# Side-chain replacements in a minibinder against a GIY-YIG domain protein

The target was a GIY-YIG domain-containing protein from Actinomycetes.

Target sequence: MRSEPGLIAGPVLLGRAVAKLPIVAGPWLTRAQLTPMPFADYPLLARGGIVCAIYLITDPQGRVRWLGQSNRADDLAGRMRQHDANPARQKVFAQLRFLHLHDFTPTKALDVIEGKCADVLRLRGTMGARRWPSSADWPHSLAASGPVSA

Starting minibinder: SEELSLLLLGLRDFMFGDDDDDDDDDERPPFRANATPEDRALFEAFAEAVRSGDLARLRALQAENRRLYEQGNEAGFYLYWMIRYLIRRLEQ

The predicted pose of the binder on its target:
Amino acid sequence: MRSEPGLIAGPVLLGRAVAKLPIVAGPWLTRAQLTPMPFADYPLLARGGIVCAIYLITDPQGRVRWLGQSNRADDLAGRMRQHDANPARQKVFAQLRFLHLHDFTPTKALDVIEGKCADVLRLRGTMGARRWPSSADWPHSLAASGPVSA
Amino acid sequence: SEELSLLLLGLRDFMFGDDDDDDDDDERPPFRANATPEDRALFEAFAEAVRSGDLARLRALQAENRRLYEQGNEAGFYLYWMIRYLIRRLEQ
Repeated sequence: MRSEPGLIAGPVLLGRAVAKLPIVAGPWLTRAQLTPMPFADYPLLARGGIVCAIYLITDPQGRVRWLGQSNRADDLAGRMRQHDANPARQKVFAQLRFLHLHDFTPTKALDVIEGKCADVLRLRGTMGARRWPSSADWPHSLAASGPVSA
Repeated sequence: SEELSLLLLGLRDFMFGDDDDDDDDDERPPFRANATPEDRALFEAFAEAVRSGDLARLRALQAENRRLYEQGNEAGFYLYWMIRYLIRRLEQ
């Protein structure tokens, strides 16, 4: 039977790799939350109104368990609630980090940013090569989007 | 601050790479083995402005990196966005 994705343990998260993630978001970055917060505290995120994000979840040993995105269909807090409803994930999800992206980030940009984050974190070798979108178009997709006006 | 130190570390590693990156062939850093002297000078100017907290210089560097990007310099592209982000954070 198929394995639950959140039960696949990725590599131990390296601070140098995390530090590169804000650059990956390019013009879409609103704020980088690189310092871990407890996953169980995700309900506090509802007050911040975070819609578009790339988020990263680690277990108590610091291994990557999930890299994903939130968007207008499910905001960041809503996406975390979905994870928390899964008992297998709840047992291992310990820490949350995220890149808060502009509310109007295009779907294609979200996808290529997520894929490039997987590359920077070296997730595809241990957690599945095809689990995240292709990052091959990453620099051109960001360049075509152009800088977001402040 | 810790945030500034992390951002400088991450940007340096992003632009110039880690030569010990051995078996992950599905990732290609934009600047790793191919950084030019100009790319390194852009980083050094950026790092100095960040360390000094010089917003006026950061705004000047932002404009210069936009011009370099428009002329095809990829390092200018990434520095433009990071400078914009830092200015917004410092103005909050």

All structures and effects on binding described here were predicted, so they are plausible estimates rather than measurements.

## Glutamate 74 to valine

Changing glutamate 74 to valine, in binder helix 4, left predicted binding about the same. Glu74 had no stable partner on the target, and although the binder shifted position, Val74 only grazed target Pro139. The new hydrophobic group apparently buried too little surface to matter. The starting design remained the incumbent, the best design so far.

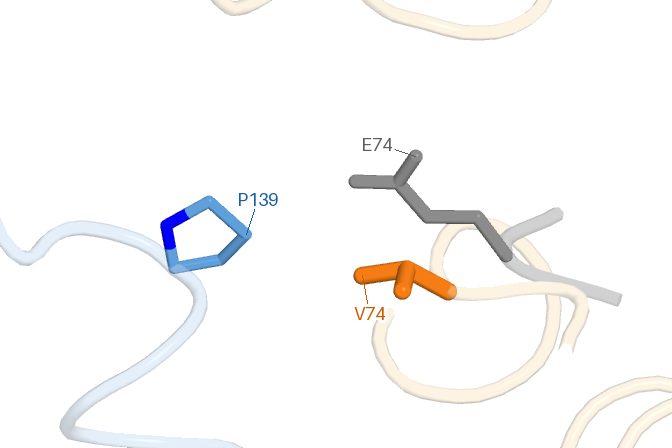
Glutamate 74 to valine near target Pro139, with the old side chain gray, the new one orange and target residues blue. The close-ups each come from a single predicted structure, whose polar contacts are dashed; the text counts only contacts that most of the models share.

## Arginine 89 to alanine

The replacement of arginine 89 with alanine, near the end of helix 4, was disfavored by the calculation. Arg89 lay close to target Arg31, another positive charge, whereas Ala89 made no lasting contact. Relieving that repulsion might have seemed helpful, and binder Tyr78 also gained packing against target Pro139, so the contacts did not explain the decline.

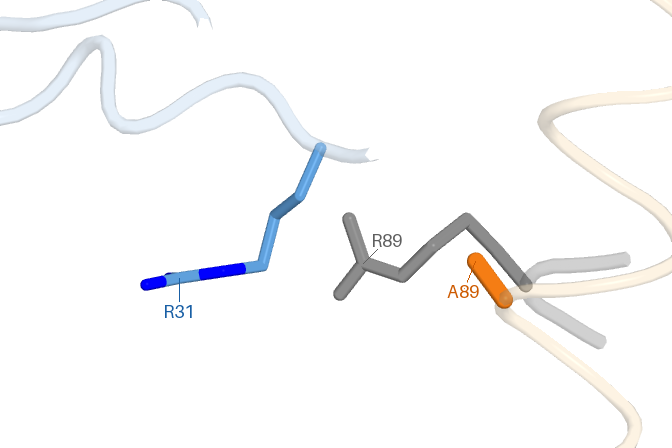
Arginine 89 to alanine beside target Arg31.

## Tyrosine 85 to methionine

A variant changing tyrosine 85 to methionine in helix 4 scored far below the incumbent. Tyr85 had rested against target Leu29 and Arg31 and hydrogen-bonded to the backbone of target Ala32. With methionine, the binder could not be placed reliably. A flexible chain lacking both ring and hydroxyl probably could not reproduce this anchor.

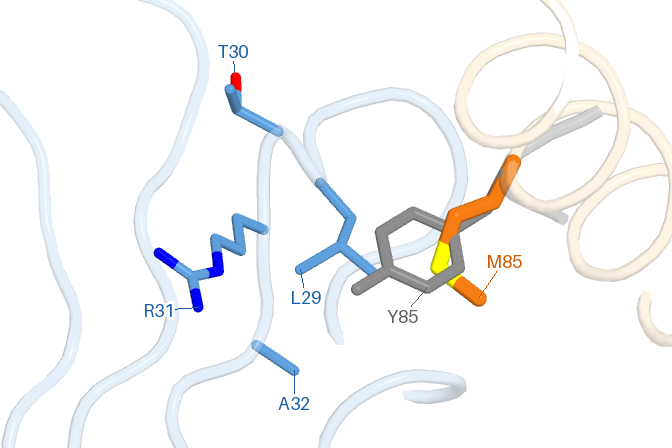
Tyrosine 85 to methionine, overlaid on the earlier pose, with target Leu29, Thr30, Arg31 and Ala32.

## Tryptophan 81 to tyrosine

Converting tryptophan 81 to tyrosine, also in helix 4, was expected to enhance affinity. Tyr81 kept the packing against target Gly26 and Pro27 and added target Pro147, while binder Arg84 gained a hydrogen bond to the backbone of Pro27. Glycine and proline offer good surfaces for an aromatic ring, and the smaller ring may have settled against them more easily. This variant became the incumbent.

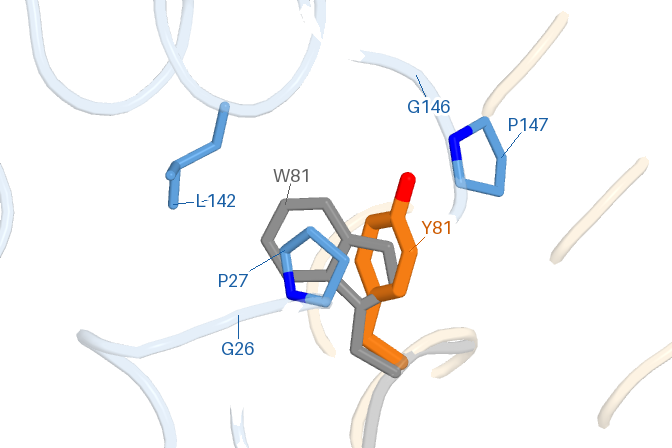
Tryptophan 81 to tyrosine among target residues including Gly26, Pro27 and Pro147.

## Phenylalanine 14 to isoleucine

In helix 1, changing phenylalanine 14 to isoleucine was expected to reduce affinity. Both side chains met target Lys20 and Ile23, but only phenylalanine reached target Trp138. Binder Tyr80 also lost its contact with target Pro147. Hydrophobic character alone seemed insufficient here without the ring's reach or shape.

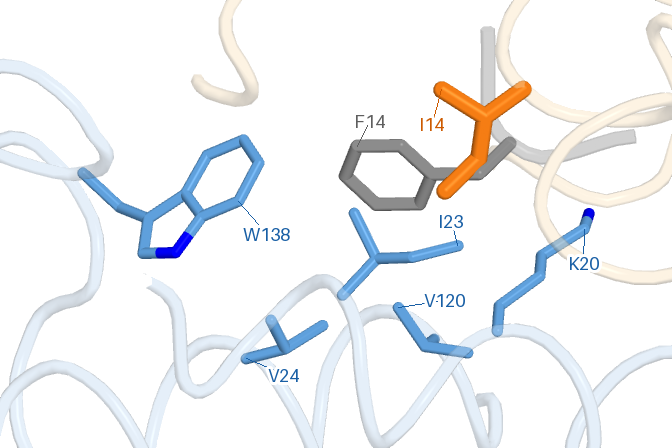
Phenylalanine 14 to isoleucine with target Lys20, Ile23, Val24, Val120 and Trp138.

## Aspartate 39 to histidine

The calculation favored changing aspartate 39 to histidine in helix 2, and the replacement was carried forward. Neither residue engaged the target steadily. Elsewhere, binder Phe14 exchanged target Trp138 for Val24, binder Phe31 gained target Lys116 and Asp119, and binder Tyr80 and Tyr81 left target Pro147. The benefit was presumably indirect, perhaps from removing a charge from a very acidic binder, but the contacts established no cause.

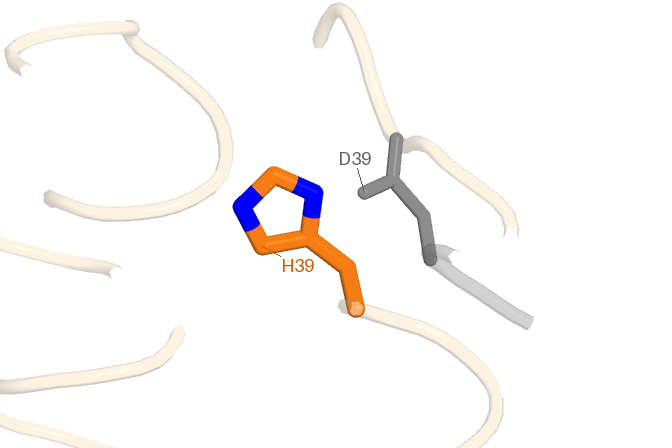
Aspartate 39 to histidine, with no target residue near enough to be drawn.

## Methionine 82 to serine

With methionine 82 changed to serine in helix 4, the variant scored about level with the incumbent and was not adopted. Met82 had lain against target Pro22 and Ile23, whereas the small, polar serine only brushed Ile23. Binder Phe31 also lost target Lys116. The methionine's packing thus appeared to contribute little.

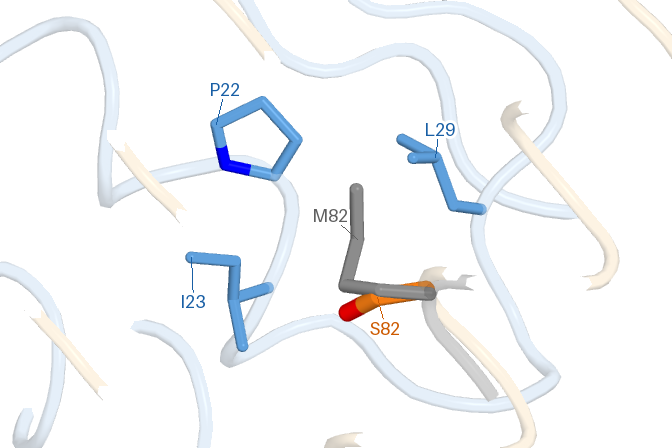
Methionine 82 to serine near target Pro22, Ile23 and Leu29.

## Leucine 7 to phenylalanine, proline 29 to asparagine and arginine 89 to glutamate

This variant combined leucine 7 to phenylalanine in helix 1, proline 29 to asparagine in a loop and arginine 89 to glutamate in helix 4. It was strongly disfavored by the calculation. Phe7 pressed against target Pro22, which leucine had only skimmed, but Asn29 lost the proline's contact with target Asp119. Despite its complementary charge, Glu89 formed no salt bridge with target Arg31, against which Arg89 had packed.

The binder shifted, its Glu3 gaining hydrogen bonds to target Leu34 and Thr35 while its Leu6, Phe14 and Phe31 lost target Ala19, Val24 and Lys116, respectively. This variant alone could not show which replacement was responsible.

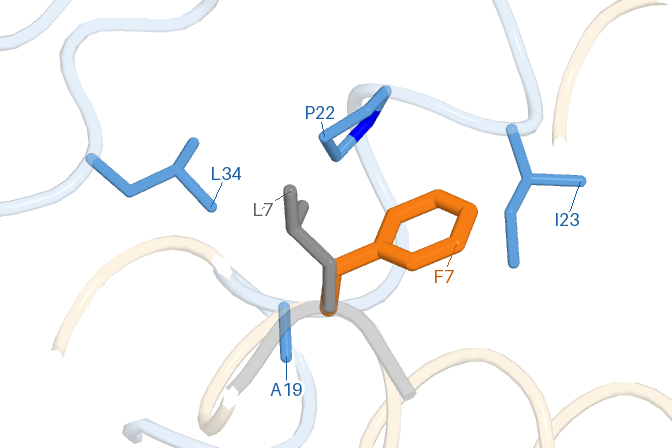
Leucine 7 to phenylalanine with target Ala19, Pro22, Ile23 and Leu34.

## Leucine 7 to phenylalanine

On its own, the change of leucine 7 to phenylalanine scored far below the incumbent. Leu7 had lightly touched target Pro22 and Leu34, and with Phe7 no dependable binding arrangement emerged. A light contact evidently did not guarantee room for a rigid ring. This replacement could have sufficed to spoil the preceding variant, leaving the effects of Asn29 and Glu89 unresolved.

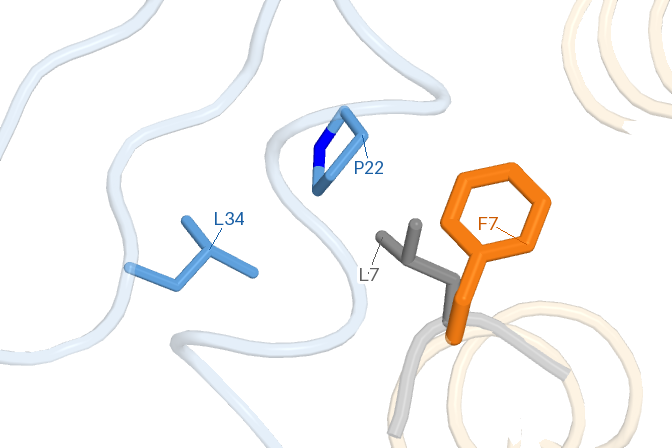
Leucine 7 to phenylalanine beside target Pro22 and Leu34.

## Aspartate 13 to glutamate, asparagine 73 to glutamine and tyrosine 85 to leucine

Together, aspartate 13 to glutamate in helix 1, asparagine 73 to glutamine in a loop and tyrosine 85 to leucine in helix 4 were expected to reduce affinity greatly. Position 13 stayed in marginal contact with target Arg16 and Lys20, and position 73 still had no steady partner. Leu85 lost the packing on target Arg31 and the hydrogen bond to target Ala32, and scarcely reached target Leu29. Binder Leu6, Phe14 and Met82 also lost packing. Removal of Tyr85 was the likeliest cause, given the methionine result, although it was not isolated here.

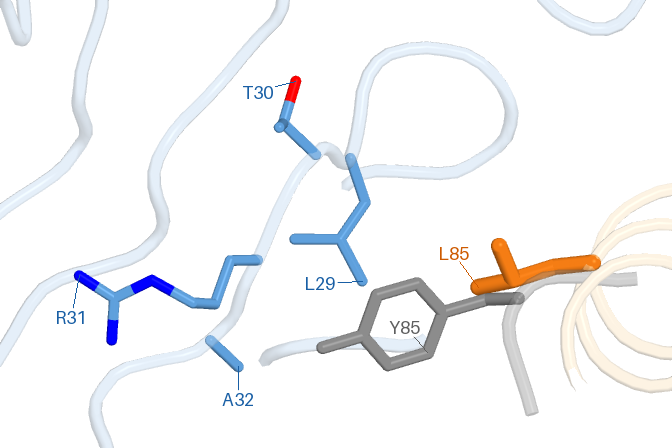
Tyrosine 85 to leucine with target Leu29, Thr30, Arg31 and Ala32.

## Tyrosine 69 to asparagine

The calculation strongly disfavored changing tyrosine 69 to asparagine in helix 3. Tyr69 had leaned on target His140, a contact the shorter amide did not keep. Binder Tyr85 gained target Thr30, but binder Phe77 lost target Gly26 and Pro27, and binder Phe14 lost target Val24. The ring may therefore have braced the wider interface as well.

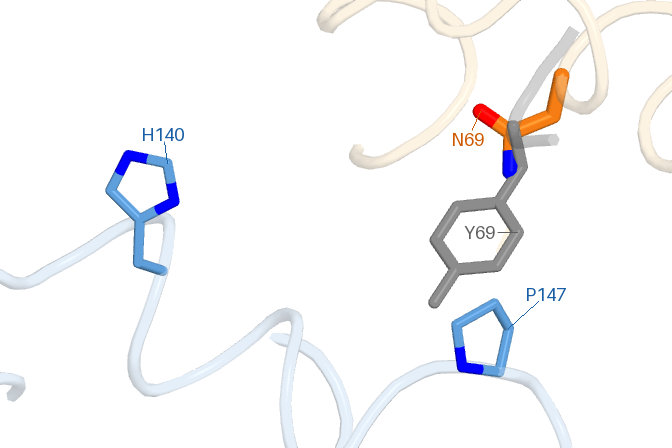
Tyrosine 69 to asparagine near target His140 and Pro147.

## Leucine 6 to lysine, glycine 10 to aspartate and methionine 82 to tryptophan

A variant joining leucine 6 to lysine and glycine 10 to aspartate in helix 1 with methionine 82 to tryptophan in helix 4 scored far below the incumbent. Leu6 had packed against target Ala19, Gly10 had just touched target Ala19, Lys20 and Ile23, and Met82 had covered target Pro22 and Ile23. The variant yielded no trustworthy model of the complex. Charge or bulk against this largely nonpolar surface could have been responsible, but the effects could not be separated.

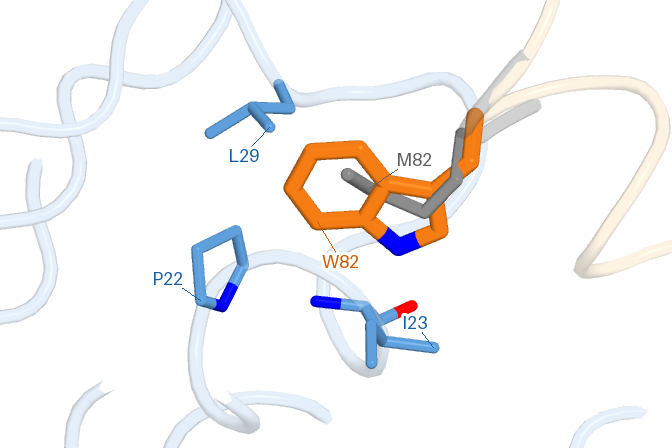
Methionine 82 to tryptophan, overlaid on the earlier pose, with target Pro22, Ile23 and Leu29.

## Leucine 6 to phenylalanine, phenylalanine 31 to methionine and glutamine 92 to tyrosine

The combination of leucine 6 to phenylalanine in helix 1, phenylalanine 31 to methionine in a loop and glutamine 92 to tyrosine at the C terminus scored above the incumbent and took its place. Where Leu6 had met only target Ala19, Phe6 spread across target Gly15, Val18, Ala19 and Leu34. Binder Phe77 also gained target Pro139.

Met31 gave up the old ring's contacts with target Val24, Lys116, Asp119 and Val120, and Tyr92 lost a glancing contact with target Arg31. Broader nonpolar packing by Phe6 was a plausible source of the gain, but no variant tested it alone.

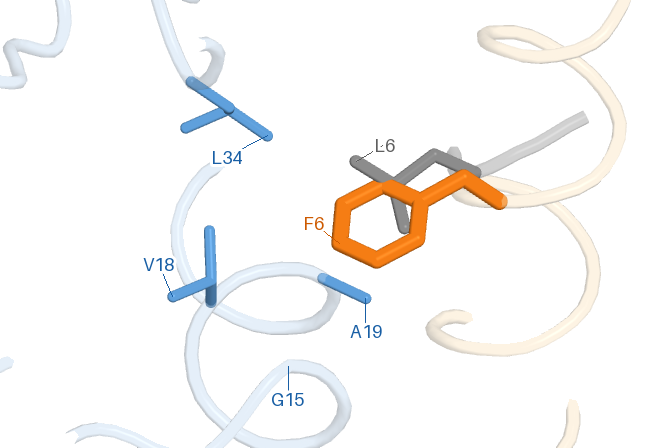
Leucine 6 to phenylalanine with target Gly15, Val18, Ala19 and Leu34.

## Leucine 11 to glutamine

Changing leucine 11 to glutamine in helix 1 was expected to reduce affinity sharply. Leu11 had sat against target Ile23, and with glutamine the binder's placement became uncertain. Burying an amide without hydrogen-bond partners is costly, which probably made it a poor match for this hydrophobic spot.

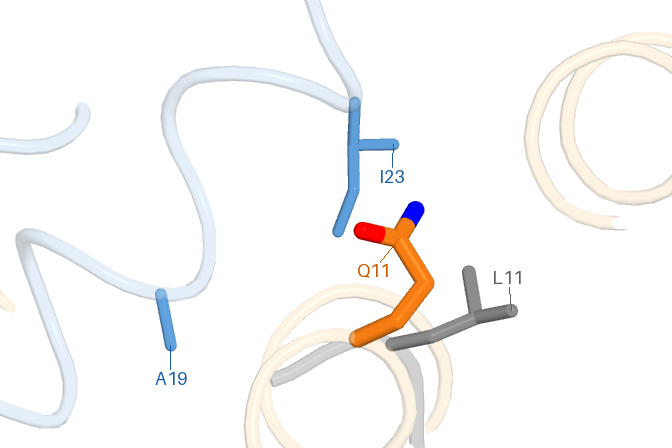
Leucine 11 to glutamine, overlaid on the earlier pose, with target Ala19 and Ile23.

## Tyrosine 78 to valine

The change of tyrosine 78 to valine in helix 4 was heavily disfavored by the calculation. Tyr78 had spanned target Ile23, Val24, Trp138 and Pro139, of which valine retained only Ile23. Binder Leu7 gained target Pro22, but binder Phe6 and Phe14 lost target Gly15 and Val24, respectively. Valine was presumably too short to bridge these separate stretches of the target chain.

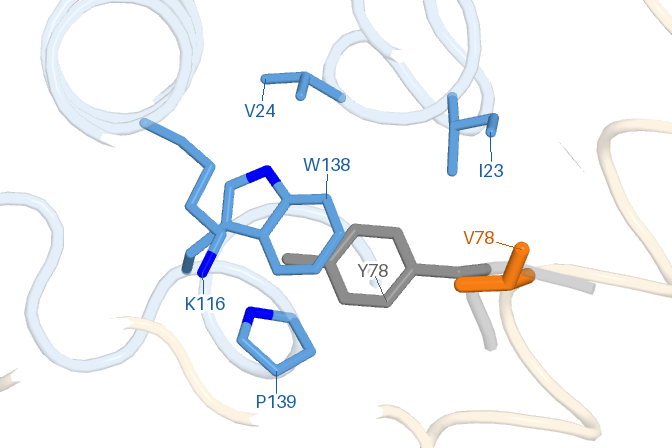
Tyrosine 78 to valine with target Ile23, Val24, Lys116, Trp138 and Pro139.

## The resulting design

The best design carried tryptophan 81 to tyrosine, aspartate 39 to histidine, leucine 6 to phenylalanine, phenylalanine 31 to methionine and glutamine 92 to tyrosine. It scored far above the starting design, and its interface was predicted with confidence.

Final sequence: SEELSFLLLGLRDFMFGDDDDDDDDDERPPMRANATPEHRALFEAFAEAVRSGDLARLRALQAENRRLYEQGNEAGFYLYYMIRYLIRRLEY

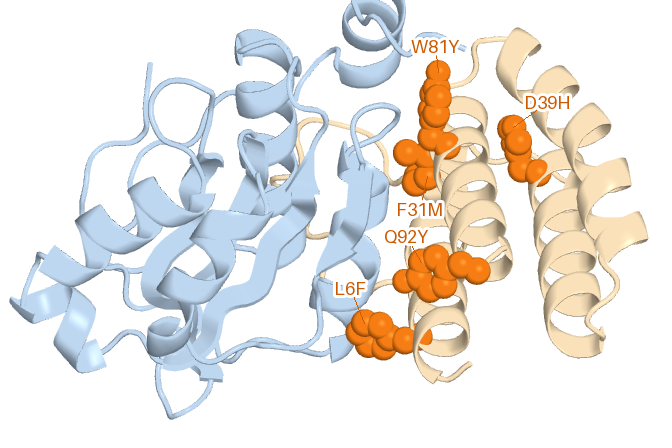
The final complex, with the target pale blue, the binder pale orange and side chains differing from the start as orange spheres.

## What the predictions favored

The predictions favored a hydrophobic, largely aromatic face on binder helices 1 and 4, gathered around target Ile23. On helix 1 this meant a nonpolar Leu11, a ring at position 14 and probably another at position 6. On helix 4 it meant Tyr78 reaching target Trp138 and Pro139, tyrosine rather than tryptophan at position 81, and Tyr85 combining packing with a hydrogen bond to the target backbone. On helix 3, Tyr69 was preferred against target His140.

Binder Phe77 added packing, and binder Asp13, Asp19 and Asp21 formed modelled salt bridges with the target's basic Arg16, Lys20 and Arg122, although none was varied alone. Binder His39 and Arg89 were preferred for unclear reasons, while Met82 could give way to serine.

The calculations argued against shrinking the rings at binder positions 14, 69, 78 and 85, making position 11 polar or placing phenylalanine at position 7. Less certainly, they also discouraged charges at positions 6 and 10 and added bulk at position 82, which were tried only together.